# A nanobody against ClpS, side chain by side chain

The nanobody covered a surface of the bacterial Clp protease adapter ClpS made up of several strands, parts of the neighbouring helices and nearby loops. All structures and binding effects described here were computed, not measured.

The ClpS target: MGPESPDSIPPHGPGNGDGDQDLDIGVVVRPRTRTRKPSMYKVLMLNDDYTPMEFVVHVLERFFAKTRDEATSIMLQVHQRGVGICGVFTYEVAESKVTQVMDLARQNQHPLQCTIEKD

The starting nanobody: QGQLVESGGGLVQPGGSLRLSCADAGDISNVIIMAWYRQAPGKERELVARILRNGITNYADFVKGRFTISRDNAKSTLYLQMNSLKPEDTAMYYCARKELVGLILSDTYWGQGTRVTVSA

Structure prediction before any mutation:
């Protein structure tokens, strides 16, 4: 048996320019998305006058994989500058971490606030 | 989002003082960061001072105690008291803010700026 059928590999489309598409699906040539990287988000911790410093250190160790030294440094930045960066993640991971931190804070009667910001 | 309107700029002699104001027409309860930036001709915009919702302030090194950022939540107004002005303080001064939109801290909202000129 000779070689297989013709080498009809469909051509790749051009690179994706991050345009929105799809409402008129039949006419949109969809470029591949391999040139895009996912948007990343910083998780920010905001200072308040009531959340204990040791709770902040614990949160940073537990949810953001910080060493004691790193967590202490970030905790001091939050205290001194009013805001600190806990880590950088994809949107879904950042949202999940903020939710987990704030749920734990409320269970412990702390008003700790976290937010996310596009990196 | 409200519109940011700066005022209080002008011409002043070296050593003089100005008080900049930035009125925000909207409710500032969700505003996390308010700040003053400046841009001299041919230079990049640079932070002068910021104030967080909890009152913590941060100043650029060149301020060296000469400027004070403050806010009046009842009037939805941000201030910059500038003392001991120097010719190098000549710039366009911009008000800026960021607010919570759900879990997300917004992009910076900018005012149109007010000009400060320090010269004899």
């Amino acid at each position: 048996m000779g070689p297989e059928s013709p080498d009809s590999i469909p051509p790749h489309g051009p690179g994706n320019g991050d345009g929105d598409q799809d409402l008129d699906i039949g006419v949109v040539v969809r470029p591949r998305t391999r040139t895009r990287k996912p948007s990343m988000y910083k998780v920010l911790m905001l200072n308040d006058d009531y959340t204990p410093m040791e709770f902040v250190v614990h949160v940073l160790e537990r949810f953001f994989a910080k060493t004691r030294d790193e967590a202490t440094s970030i905790m001091l930045q939050v205290h001194q500058r009013g805001v600190g960066i806990c880590g950088v993640f994809t949107y879904e991971v950042a949202e999940s971490k903020v939710t987990q931190v704030m749920d734990l804070a409320r269970q412990n009667q702390h008003p700790l606030q976290c937010t996310i910001e596009k990196d | 989002q409200g519109q940011l309107v700066e005022s209080g700029g002008g011409l002043v002699q070296p050593g003089g003082s100005l008080r900049l104001s930035c009125a925000d027409a909207g409710d500032i309860s969700n505003v996390i960061i308010m700040a003053w930036y400046r841009q001299a001709p041919g230079k990049e915009r640079e932070l002068v001072a910021r104030i967080l919702r909890n009152g913590i302030t941060n100043y650029a090194d060149f301020v060296k105690g000469r400027f004070t950022i403050s806010r009046d939540n009842a009037k939805s107004t941000l201030y910059l008291q500038m003392n001991s002005l120097k010719p190098e303080d000549t710039a366009m001064y911009y008000c800026a803010r960021k607010e919570l939109v759900g879990l997300i801290l917004s992009d910076t909202y900018w005012g149109q700026g007010t000009r400060v000129t320090v010269s004899a």

Numbering is sequential along each chain and follows no antibody scheme. The binder's CDR2 lay against target Asn47 and Arg81 to Val83, CDR1 touched target Leu46, and CDR3 ran along the target strand from Thr115 to Glu117. Every change was to the nanobody, and each variant was built on the best design so far, the template.

## The CDR3 strand pairing

The first variant combined Ile104Ser and Leu105Asp. Ile104 had rested against target Tyr91 and Ile116, while Leu105 paired its backbone with target Ile116 and touched Glu117. There was reason to expect much weaker binding, and no reliable pose emerged. Losing two hydrophobic side chains and placing an acid near target Glu117 could both have contributed.

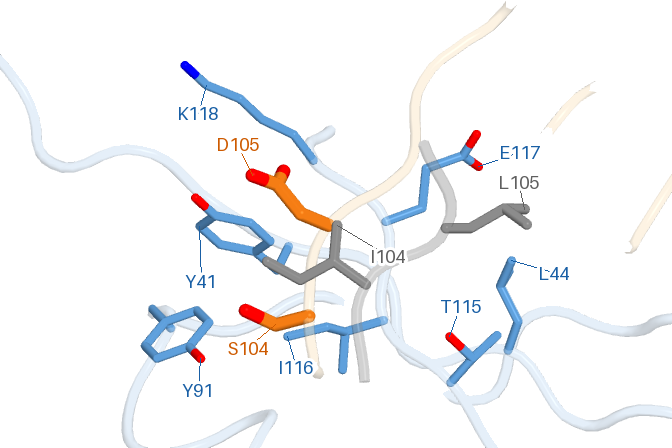
Ile104Ser and Leu105Asp laid onto the template's pose, with old side chains gray, new ones orange and target residues, including Tyr91, Ile116 and Glu117, blue. In every panel, a dashed line is a polar contact in that particular model; the description keeps to bonds found in a majority of the models.

## CDR1 and CDR2, from target Leu46 to Val83

Ile32Met and Leu52Ser replaced the residues covering target Leu46 and target Gly82 and Val83, respectively. The predicted outcome was a loss of affinity. The binder could not be placed with confidence, so a failure of serine to cover its patch was only one possible explanation.

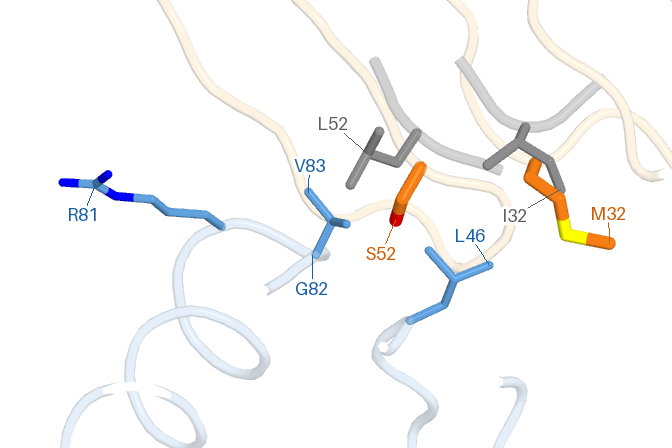
Ile32Met and Leu52Ser beside target Leu46, Gly82 and Val83.

Leu52Phe altered the same contact with target Gly82 and Val83, together with Thr57Ile at a position with no steady partner. Predicted affinity improved, and this became the template. Phe52 kept both neighbours, Ile57 still had none, and the pose shifted, with binder Arg50 losing its hydrogen bond to the target Arg81 backbone. A flat ring may have suited the backbone left exposed at a glycine, though neither change was tested alone.

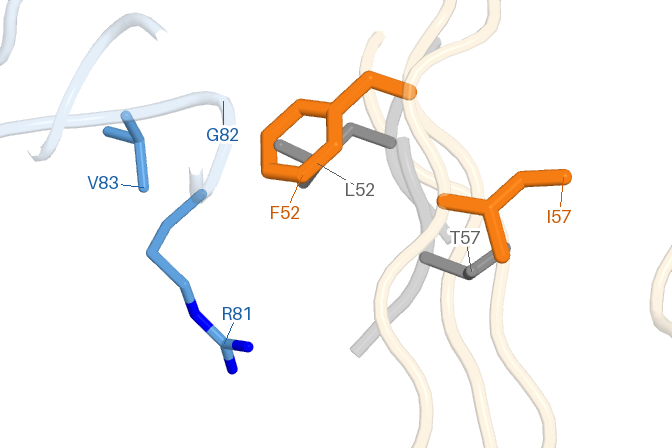
Leu52Phe and Thr57Ile with target Arg81, Gly82 and Val83.

Asn54Ser shortened a side chain that had hydrogen-bonded to the backbone of target Asn47. Binding was expected to be stronger, and the change joined the template. Ser54 only grazed target Asn47 and Asp49, so the contacts did not explain the gain. Perhaps a small polar residue fitted more easily beside this loop.

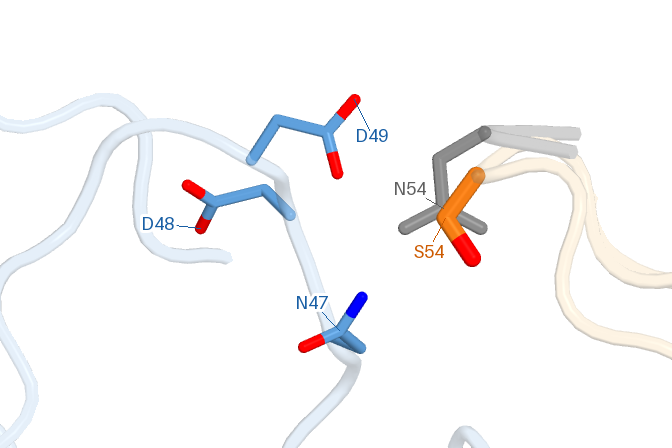
Asn54Ser beside target Asn47, Asp48 and Asp49.

Asn58Glu replaced an amide that, in this template, lay against target Arg81 and hydrogen-bonded to its backbone. The prediction was a large loss of affinity. Glu58 formed a salt bridge with that arginine in a shifted pose. The charge pair apparently could not make up for the backbone bond, and glutamate, unlike asparagine, has no side-chain donor to offer a carbonyl.

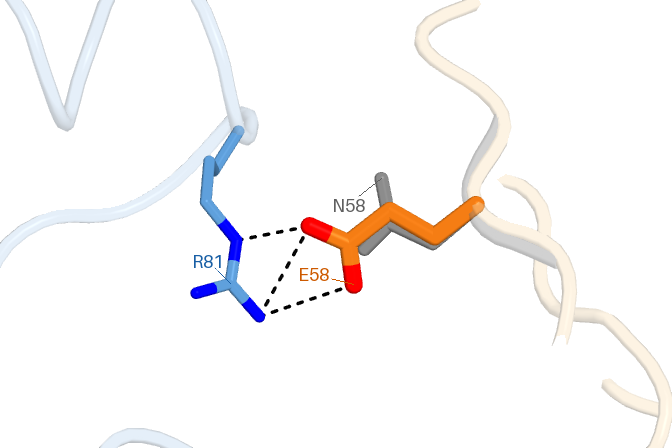
Asn58Glu at target Arg81, with the old binder laid onto the new pose.

## The target strand and the patches flanking it

Leu105Asn changed a residue whose backbone bonded to target Thr115 and Ile116 and which also touched Glu117. Computed affinity worsened sharply, and no dependable pose was found. Asparagine could in principle make the same backbone bonds, which suggested that the leucine side chain helped to seat or shield the pairing.

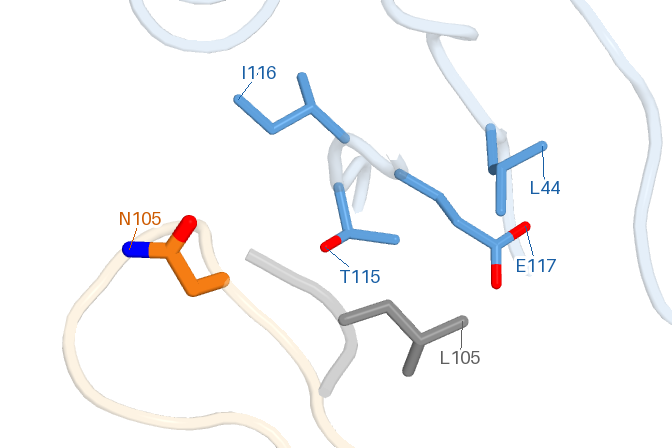
Leu105Asn laid onto the template's pose, near target Leu44, Thr115, Ile116 and Glu117.

Ile56Val came with Leu100Thr. Ile56 had contacted target Asn47, Arg81 and Gly82, and Leu100 had covered target Gln113 and Thr115. There was reason to expect weaker binding. Val56 no longer reached Asn47, and Thr100 scarcely met its partners. As the pose moved, binder Arg53 bonded to target Gln113 and binder Ile104 met target Tyr91, but binder Asn58 lost its bond to the Arg81 backbone. The losses presumably outweighed the additions.

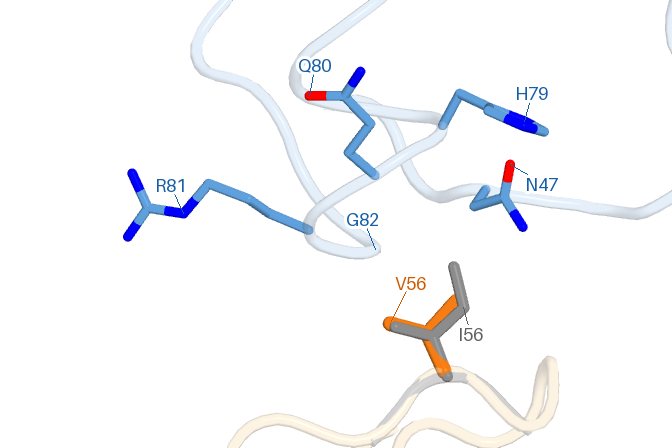
Ile56Val near target Asn47, Arg81 and Gly82, with the old binder laid onto the new pose.

Ile56Thr altered the same isoleucine, alongside Leu103Tyr. Leu103 had leaned on target Glu95 and bonded through its backbone to Thr115 and Ile116. The predicted outcome was lower affinity. Tyr103 kept those bonds but lay against target Val98 and Met102, Thr56 touched only target Gly82, and binder Leu100 came off Thr115. Thinner packing at binder positions 56 and 100 was a plausible cause.

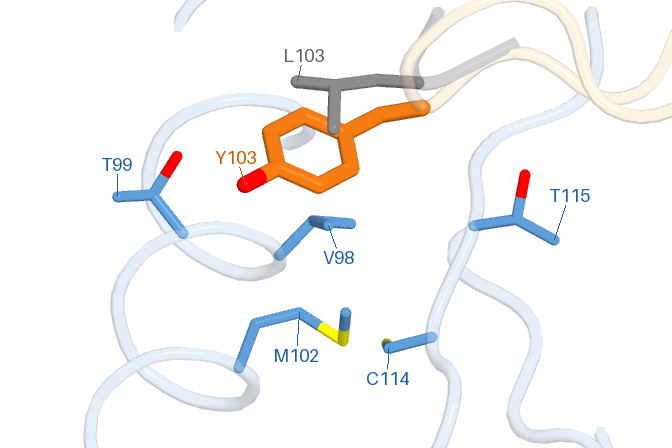
Leu103Tyr near target Val98, Met102 and Thr115, with the old binder laid onto the new pose.

Arg53Ser removed a side chain that just brushed target Gln113, while Leu103Arg replaced the leucine on target Glu95. Modelled affinity fell steeply. Ser53 had no steady contact, whereas Arg103 kept the backbone bonds, touched target Val98 and hydrogen-bonded to Thr99. The pose shifted, however: binder Ile32 left Leu46, Leu100 left Gln113, and Asn58 lost its bond to Arg81. The new local contacts seemed to come at the expense of the wider fit.

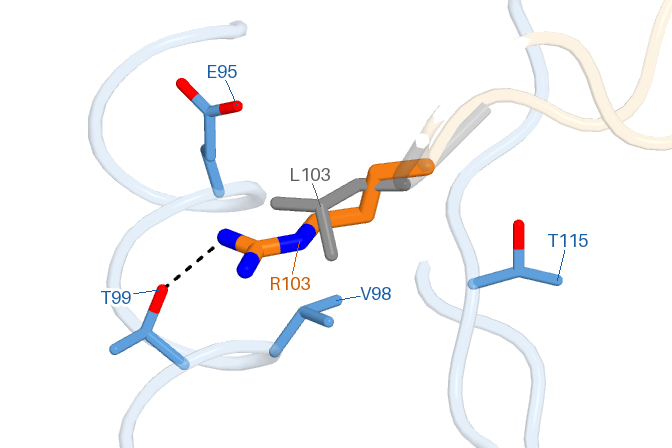
Leu103Arg among target Glu95, Val98, Thr99 and Thr115.

## Target Gly82 and the Asn47 loop

Phe52Leu restored leucine over target Gly82 and Val83, and Ser54Asp replaced the serine skimming target Asn47 and Asp49. Much weaker binding was expected. Leu52 kept both contacts and Asp54 hydrogen-bonded to Asn47, but the pose moved and binder Asn58 again lost its bond. Removing the ring, or putting an acid near target Asp48 and Asp49, may have been responsible.

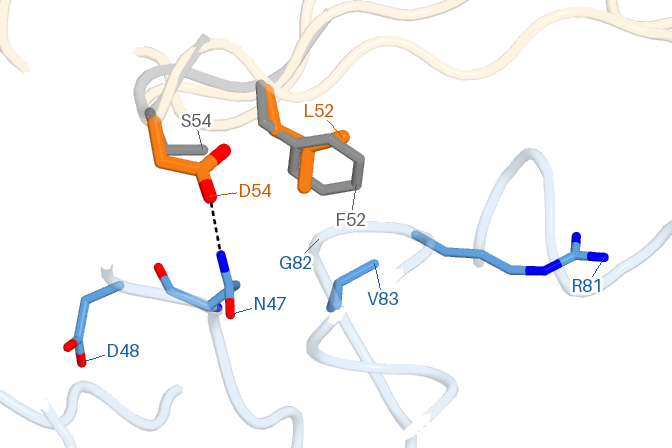
Phe52Leu and Ser54Asp near target Asn47, Asp48, Gly82 and Val83, with the old binder laid onto the new pose.

Phe52Tyr added a hydroxyl to the ring on target Gly82 and Val83, and Leu103Gly removed the side chain on target Glu95. The computed outcome was a large loss of affinity, with no trustworthy pose. Glycine may have loosened CDR3 where it paired with the target, but the hydroxyl's share could not be separated.

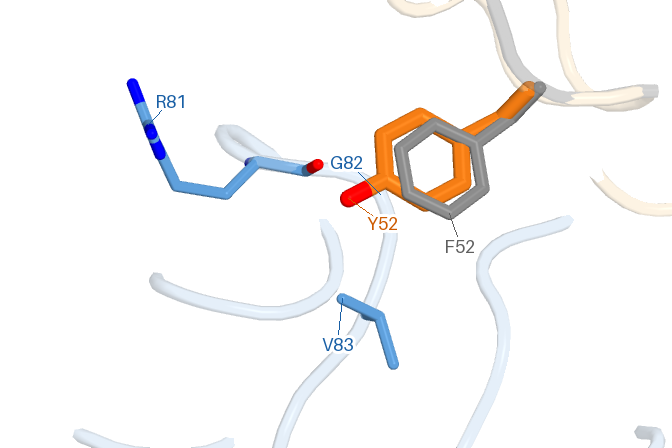
Phe52Tyr laid onto the template's pose, beside target Arg81, Gly82 and Val83.

Phe52Ile and Ser54Gly changed the ring over target Gly82 and Val83 and the serine by the Asn47 loop. Predicted affinity worsened. Ile52 kept the ring's partners, Gly54 had no lasting contact, and binder Leu100 lost both target Gln113 and Thr115. Shape in CDR2 thus appeared to influence packing in CDR3.

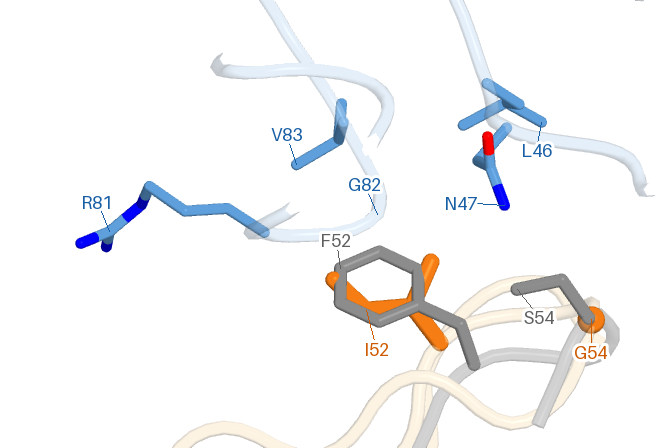
Phe52Ile and Ser54Gly with target Asn47, Gly82 and Val83.

## Target Arg81, Gln113 and Glu117

Asn58Tyr and Lys98Tyr replaced the amide bonded to the target Arg81 backbone and the lysine salt-bridged to target Glu117. There was reason to expect far weaker binding. No convincing pose remained, perhaps because two polar anchors had been exchanged for bulky rings at once.

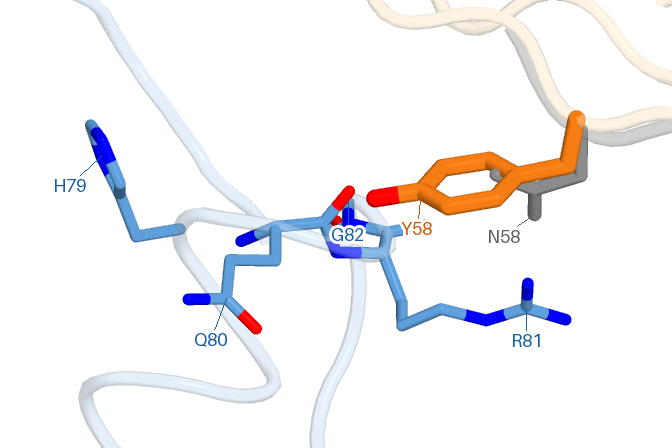
Asn58Tyr laid onto the template's pose, near target His79, Gln80 and Arg81.

Asn58Tyr, at target Arg81, was next paired with Leu105Val, at the leucine lying along target Thr115 to Glu117. The prediction was a severe loss of affinity. Tyr58 touched Arg81 without the hydrogen bond, and Val105 stayed paired with Ile116 but touched Thr115 without bonding to it. In the shifted pose, binder Ile104 gained target Tyr91, while Ile56 left Arg81 and Gly82 and Leu100 left Gln113. Either change could have unseated the binder.

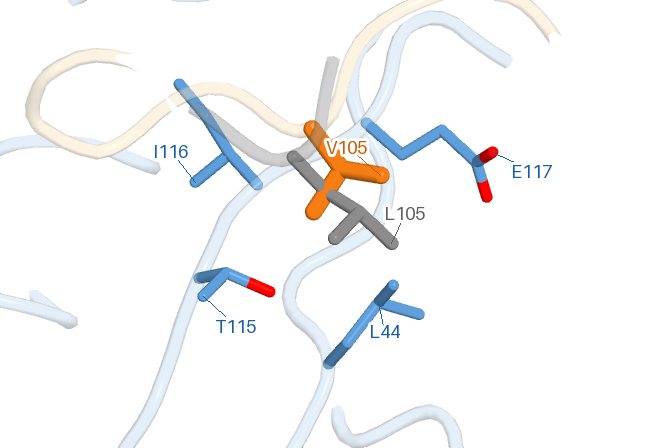
Leu105Val beside target Leu44, Thr115, Ile116 and Glu117.

Arg53Thr and Ser54Gly altered residues in only glancing contact, the first with target Gln113 and the second with target Asn47 and Asp49. Modelled affinity worsened greatly. Neither new residue held a steady contact, and the pose shifted. Such faint contacts hardly explained the size of the loss, and altered loop conformation was one possibility.

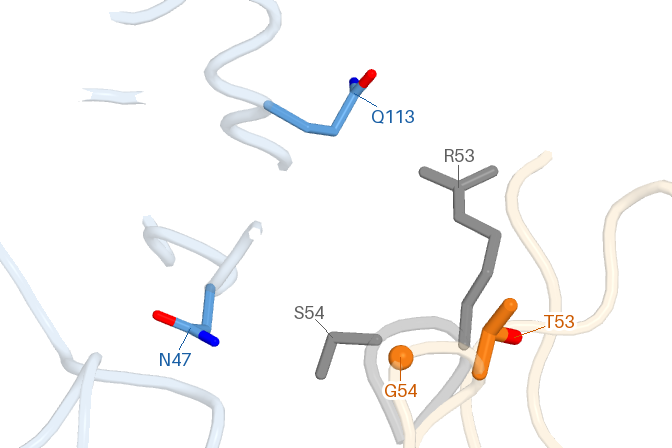
Arg53Thr and Ser54Gly with target Asn47 and Gln113.

Ile56Val trimmed the residue on target Asn47, Arg81 and Gly82, and Lys98Arg changed the salt-bridge partner of target Glu117. Stronger binding was expected, and the variant became the template. Val56 retained Arg81 and Gly82, and Arg98 kept the salt bridge. Arginine's broad guanidinium group may have engaged the carboxylate better, given that Val56 had also appeared in a losing variant, but neither change was isolated.

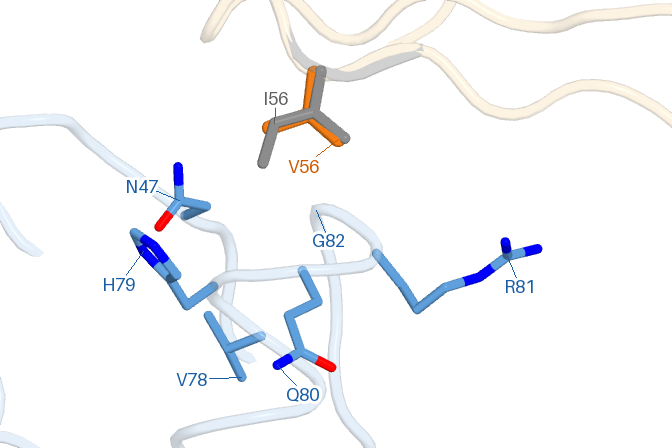
Ile56Val near target Asn47, Arg81 and Gly82.

## The interface as a whole

The best design carried Leu52Phe, Asn54Ser, Ile56Val, Thr57Ile and Lys98Arg, and was predicted to bind far better than the starting nanobody.

Its sequence: QGQLVESGGGLVQPGGSLRLSCADAGDISNVIIMAWYRQAPGKERELVARIFRSGVINYADFVKGRFTISRDNAKSTLYLQMNSLKPEDTAMYYCARRELVGLILSDTYWGQGTRVTVSA

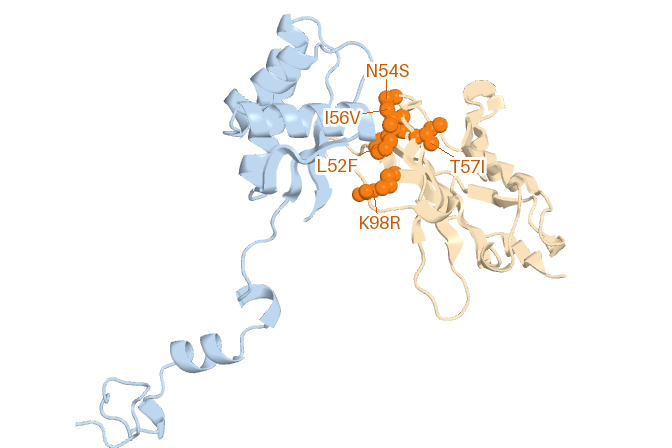
The final complex, with ClpS pale blue, the nanobody pale orange and side chains that differ from the start as orange spheres.

The predictions favored a binder that held two patches together. In CDR3, they favored leucines at 103 and 105 with their backbones bonded to target Thr115 and Ile116, Leu100 over target Gln113 and Thr115, and a positive residue at 98 facing target Glu117. In CDR2, the preferred combination was phenylalanine at 52 over target Gly82 and Val83, a small serine at 54, an aliphatic residue at 56, and Asn58 bonded to the target Arg81 backbone. Ile32 in CDR1 stayed on target Leu46.

Single changes argued against a polar amide at binder position 105 and an acid at 58. Paired changes argued, less directly, against tyrosine at 58, glycine or aspartate at 54, and replacing Arg53 or Leu103. A new salt bridge or hydrogen bond did not raise predicted affinity when existing bonds to the target's backbone were lost along the way.